The binder covered a helical surface of prefoldin subunit 5 from Trichoplax, where aliphatic and aromatic side chains lay among polar and charged ones. Nothing here was measured; every structure and every effect on binding is a prediction.

The target sequence: MAAAESKAIDLAQLPIPQLEQLKSQLDEEVQMFTSSVNQLQLVQQKFVESSECVKKLSVDQYEAKEILVPMTDSLYVPGVLNNAHSLLVDIGTGYFADKNIKEGIEYFERKVKFVQEQLEKLQKLVMEKFNLRQAVIEHMQIKIEQHLAAQKSGAKA

The starting binder: SDLKKTKKKMKSLAKELLKVLKDAEKNGDTDFKDIKRKLKKIIDKYKKKNKDDKNEILKIQIDIFEFLLEDDDGDISNFFDSVKAFEKIVKSN

Structure prediction before any mutation:
Amino acid sequence: MAAAESKAIDLAQLPIPQLEQLKSQLDEEVQMFTSSVNQLQLVQQKFVESSECVKKLSVDQYEAKEILVPMTDSLYVPGVLNNAHSLLVDIGTGYFADKNIKEGIEYFERKVKFVQEQLEKLQKLVMEKFNLRQAVIEHMQIKIEQHLAAQKSGAKA
Amino acid sequence: SDLKKTKKKMKSLAKELLKVLKDAEKNGDTDFKDIKRKLKKIIDKYKKKNKDDKNEILKIQIDIFEFLLEDDDGDISNFFDSVKAFEKIVKSN
């Protein structure tokens, strides 16, 4: 794969127009990856909120009540809480219909952990692209200063 | 490698997933197992295509979608939110 060779490209050998094109591509990638991080953090927050909702049920040992369990901003499903140790959720075949509250907490915590792992991978990619972008900017500045210095020396000749 | 080619693949993925979800919502389809099967078909198609291209951001997004659909009757609502967030990313670039 040429990706490793792309990372080894000597920026000092690239003329200013090529450095500008590379910076523009990196700007778009950094923006896209940063947006991906932000949206994935929102997904993680929803899993955390679901875990906290289930934890609150373990403290409240009340009679059966009909409740709505938030699954999305725009989609709620009816649920019936028959026992603080048993949670019924009508989503698909009701994955939580047969689980106690402890199993529900563990379910959402596994989801949070997985999302955290993907966030860390994505954040590493963002950092790599941002660092390369900064290196491109530095080489552009060096080349501009070299061209200005050469112009001043040539004018004296 | 080519960012423009990557954006095109991500737009196509978002479009296919949203079509299934929006058609199901519009028709009042409550057969979530069938909806998840259709979504998984689309995800698997892009996963196979991406093995040859080795696109890093597309791979991460595919892995997240697979995870959200991994359980038999997992969270379709979180999947829908994830697809909407993905579409926003693709359109904003």

At the outset, the binder's third helix laid Ile57, Ile60, Ile64, Phe67 and Leu68 along the target, from Met32 and Phe33 past Leu122 and Leu40 to Phe114 and Phe47. Its fourth helix ran beside target Ser35, Gln39 and Lys46, and its first met Glu28 and Met32. Each variant was compared with the parent sequence, meaning the best design up to that point.

D73A/I76V left predicted affinity about where it was. Both positions lay in the binder's loop between the third and fourth helices and had only grazed target Ile91, with Asp73 also near Gly92. The smaller side chains made no lasting contact and the pose shifted, so these glancing interactions seemed dispensable.

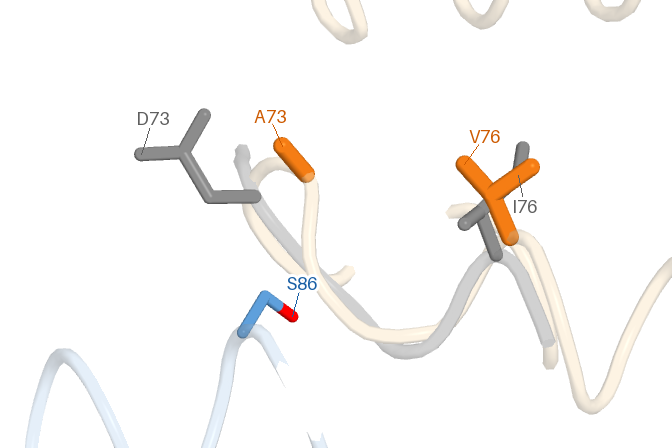
D73A/I76V near target Ser86, with the old binder laid onto the new pose, old side chains in gray, new ones in orange and the target in blue. Dashes in these pictures mark polar contacts in a single prediction; the description keeps to bonds found in a majority of the models.

D71N/A85K was less likely to bind, by the model. In the binder, loop residue Asp71 had brushed target Tyr107 and Lys111, while Ala85 in the fourth helix had rested against Gln39. The variant could not be placed reliably. Losing a negative charge near a lysine could have hurt, as could forcing a long side chain into an alanine's space.

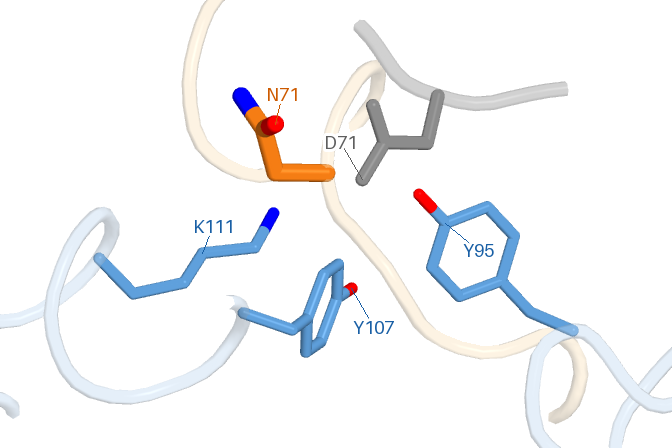
D71N laid onto the earlier pose, with target Tyr95, Tyr107 and Lys111.

With F67A/D73L/A85L, predicted affinity fell. The swaps removed the binder's ring from target Lys111 and Phe114, made loop position 73 hydrophobic, and again enlarged the residue facing Gln39. No dependable pose emerged. Crowding at position 85 was a possible link with the previous variant, though neither tested it alone.

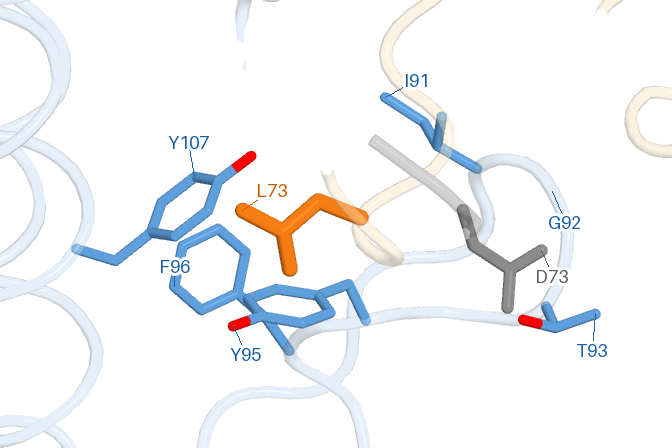
D73L laid onto the earlier pose, with target Ile91, Gly92, Tyr95 and Tyr107.

F32Y/I57V scored much like the parent sequence. Tyr32, in the binder's second helix, gave up the phenylalanine's contact with target Gly92. Val57, one carbon shorter than isoleucine, kept target Phe33 but no longer reached Met32. The shifted pose added hydrogen bonds to target Gln31 and Gln39, which may have offset those losses.

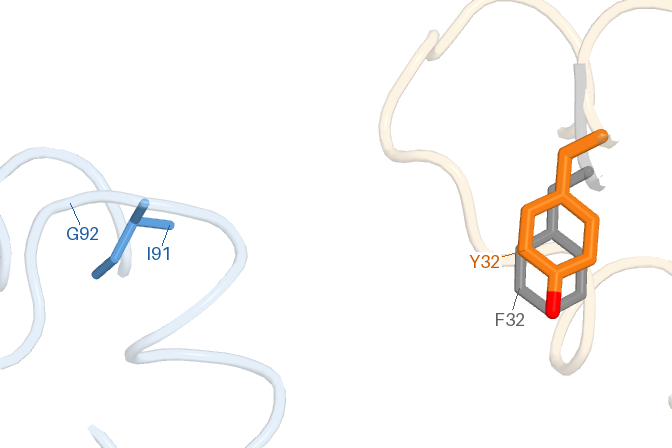
F32Y beside target Ile91 and Gly92.

F67Y/S82G was expected to be a weaker binder. One swap added a hydroxyl to the ring lying on target Lys111 and Phe114; the other removed a fourth-helix serine that had just reached Val43. With the pose uncertain, contacts could not explain the drop, although glycine generally destabilizes a helix.

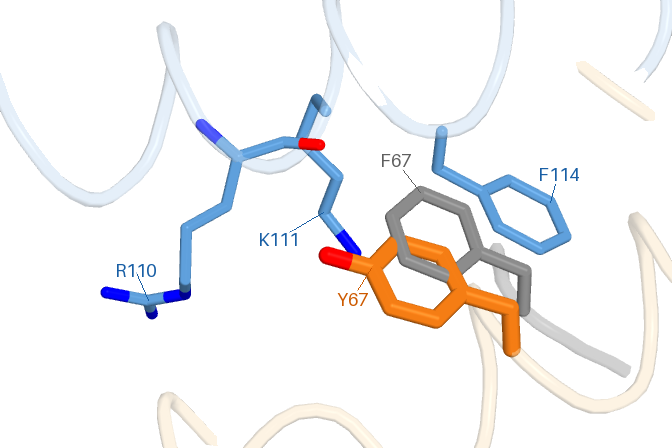
F67Y with target Arg110, Lys111 and Phe114.

Predicted affinity rose with I57L/F80E, which became the parent sequence. Leu57 covered target Met32 and Phe33 as isoleucine had, while position 80, in the fourth helix, had no stable target contact before or after. The pose shifted and brought binder Asp71 against Tyr107. Leucine suits a helix better than isoleucine, and glutamate may have replaced a needlessly exposed ring, but the contacts did not show which swap mattered.

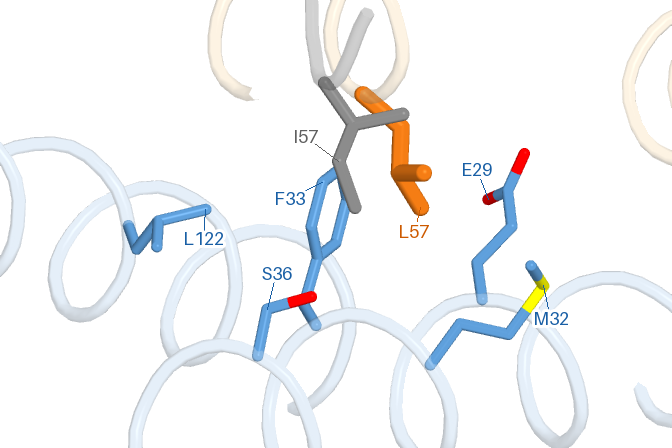
I57L with target Met32, Phe33 and neighboring residues.

E56D/I89R was inferior by the score. Binder Glu56, in the third helix, had leaned on target Leu125, and Ile89, in the fourth, had spread across Met32, Ser35, Ser36 and Gln39. The variant had no trustworthy pose. A large, charged arginine plausibly fitted badly where isoleucine had packed, though the shorter aspartate could also have contributed.

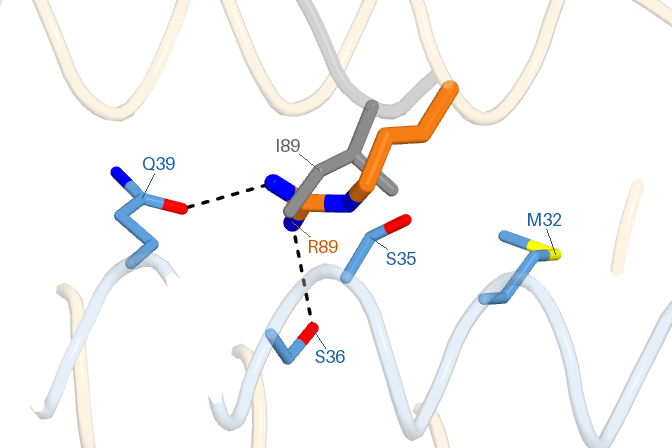
I89R with target Met32, Ser35, Ser36 and Gln39.

E56N/F67S/D73E made no appreciable difference to predicted affinity. Asn56 let go of target Leu125, and Glu73 lost the hydrogen bond that aspartate had by then formed with Tyr107. Ser67 still touched Phe114 and now hydrogen-bonded to Lys111. Position 67 apparently did not need an aromatic ring, perhaps because a polar partner for the lysine could compensate.

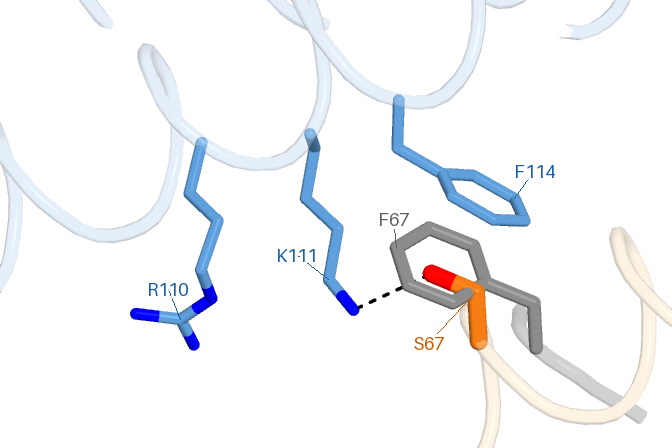
F67S with target Arg110, Lys111 and Phe114.

N93F was about as likely to bind as the parent sequence, by the model. The binder's C-terminal asparagine had only skimmed target Met32, whereas phenylalanine settled against both Gln31 and Met32. Extra packing at a chain end, probably mobile and exposed, seemed to be worth little.

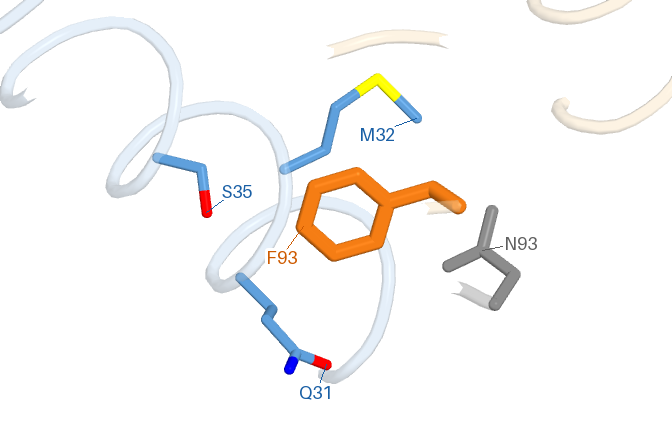
N93F with target Gln31, Met32 and Ser35.

Predicted affinity decreased with L57N/I60L/D75L. Binder Leu57 had covered target Met32 and Phe33, Ile60 had lain on Leu122, and loop residue Asp75 had lacked a regular partner. The model could not settle on a pose. A polar amide on that greasy patch was a natural suspect, since isoleucine, valine and leucine had all been accommodated at 57, but the other swaps could not be cleared.

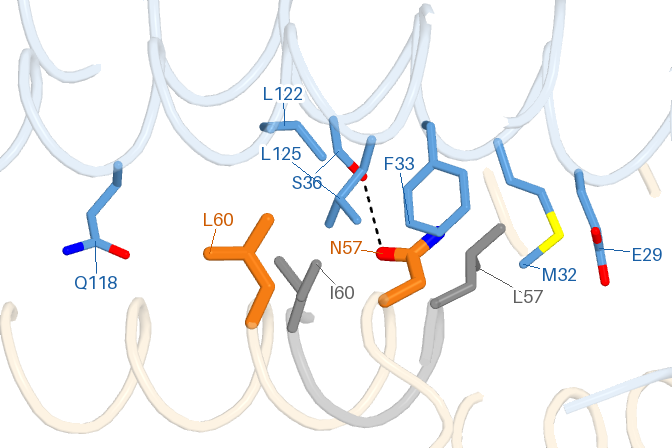
L57N/I60L with target Met32, Phe33, Leu122 and Leu125.

I60D was also expected to be a weaker binder. It replaced the third-helix isoleucine on target Leu122 with a short, charged side chain, and the pose became unreliable. As a lone swap, it implicated position 60 directly. The likely cost was lost hydrophobic packing, along with stripping water from a carboxylate beside a leucine.

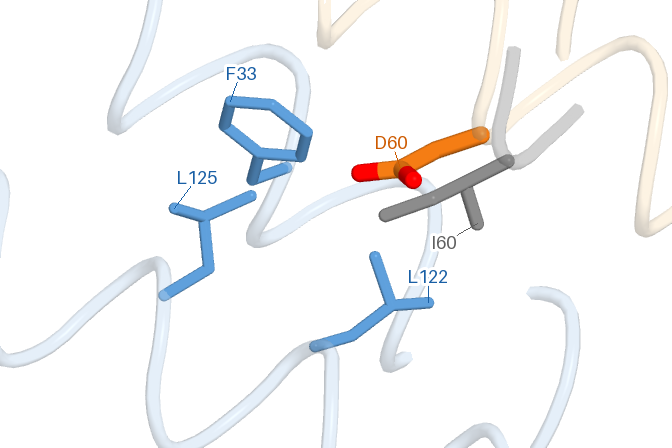
I60D with target Phe33, Leu122 and Leu125.

With S82F, predicted affinity rose sharply, and the variant became the parent sequence. Where the binder's serine had hardly reached target Val43, phenylalanine packed against Leu40, Val43, Phe47 and Val115. The ring appears to have filled a hydrophobic hollow that serine had left vacant. As the pose adjusted, binder Phe86 also met Leu40, while the salt bridge from binder Lys7 to Glu28 and some packing on Tyr107 and Gln39 were lost. Burying the ring presumably outweighed those losses.

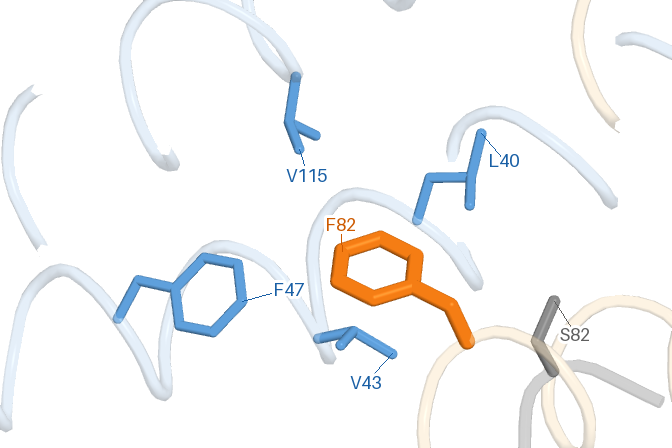
S82F with target Leu40, Val43, Phe47 and Val115.

I64M/F67E/D75N was superior by the score and took over as the parent sequence. Met64, longer and more flexible than isoleucine, kept target Leu40, Phe114 and Gln118 and added Val115. Glu67 gave up the ring's contact with Arg110 but stayed against Phe114, and formed a salt bridge and a backbone hydrogen bond with Lys111. Asn75 lost a loop contact with target Gly94, and the shifted pose let binder Gln61 hydrogen-bond to Gln39. Fuller packing and charge pairing were both reasonable explanations, but no variant separated them.

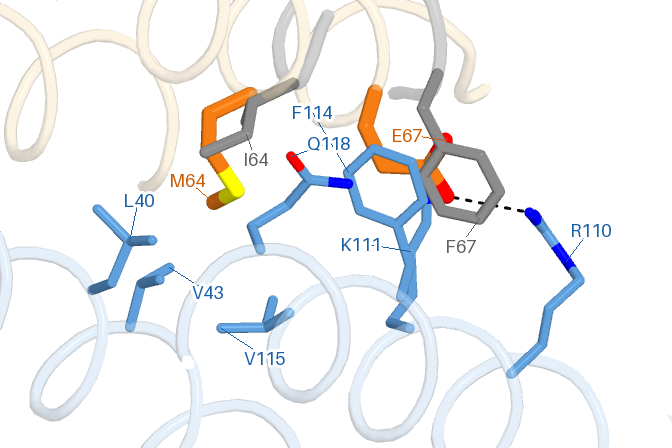
I64M/F67E with target Leu40, Lys111, Phe114, Val115 and Gln118.

D63A/D73Q/S92A was far less likely to bind, by the model. Position 63, in the binder's third helix, only grazed target Phe114 and Gln118 in either form. Gln73 left the edge of Tyr107 for Lys99, and Ala92, near the C-terminus, came just within reach of Gln31. The pose moved, breaking the hydrogen bond from binder Gln61 to Gln39 and the contacts of Ile60 with Lys121 and Leu3 with Gln25, though it gained hydrophobic packing elsewhere. These contacts did not readily account for so large a fall.

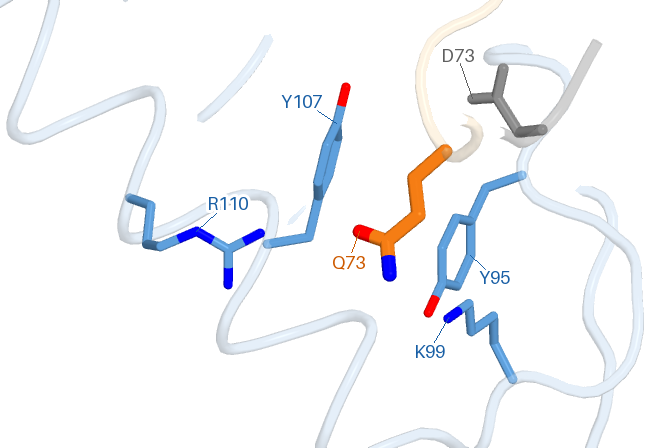
D73Q with target Tyr95, Lys99, Tyr107 and Arg110, the old binder laid onto the new pose.

Predicted affinity held roughly steady with G74P/A85S. Pro74 gave the binder's loop a contact with target Tyr95, and Ser85 kept alanine's packing on Gln39 while adding a hydrogen bond. Binder Asp71, however, lost its salt bridge to Lys111. Tolerance of serine fitted the idea that position 85 had room only for a small residue.

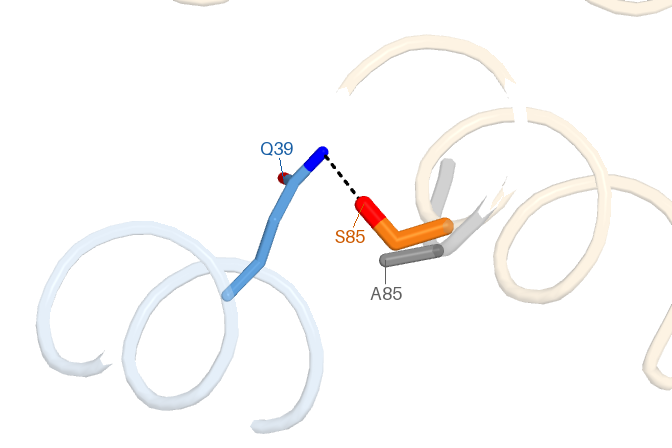
A85S beside target Gln39.

The best design overall carried I57L/I64M/F67E/D75N/F80E/S82F. It was expected to be a much stronger binder than the starting design, and its interface was modelled with confidence.

Its sequence: SDLKKTKKKMKSLAKELLKVLKDAEKNGDTDFKDIKRKLKKIIDKYKKKNKDDKNELLKIQIDMFEELLEDDDGNISNFEDFVKAFEKIVKSN

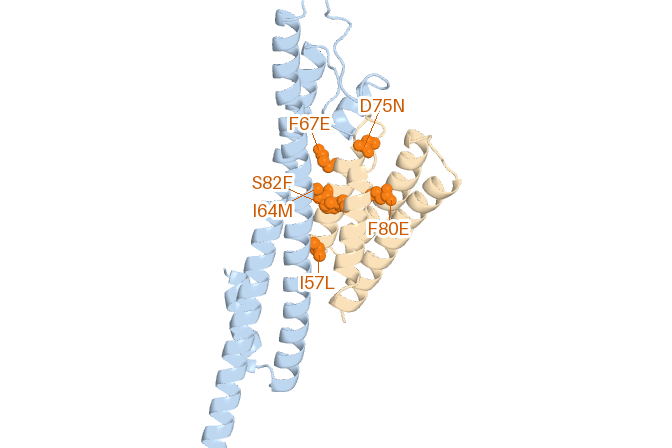
The final complex, with the target in pale blue, the binder in pale orange and side chains differing from the start as orange spheres.

For this target, the predictions favored a hydrophobic center supplied by the binder's third and fourth helices. The clearest preference was for phenylalanine at binder position 82, against target Leu40 and Val43. Around it, the best design placed Met64 on Leu40, Phe114 and Val115, Leu68 on Phe47, Leu57 on Met32 and Phe33, Ile60 on Leu122, and Ile89 across Met32 to Gln39. At the rim it used polar partners: Glu67 and Asp71 for target Lys111, Asp81 for Lys46, and Gln61 for Ser36 and Gln39, though none was shown individually to help.

The predictions argued most directly against aspartate at binder position 60. Less certainly, because the swaps came in combination, they disfavored a polar residue at 57, arginine at 89, glycine at 82 and anything bulky at 85. New contacts from the loop or the C-terminus brought no clear predicted gain by comparison with filling the hydrophobic center.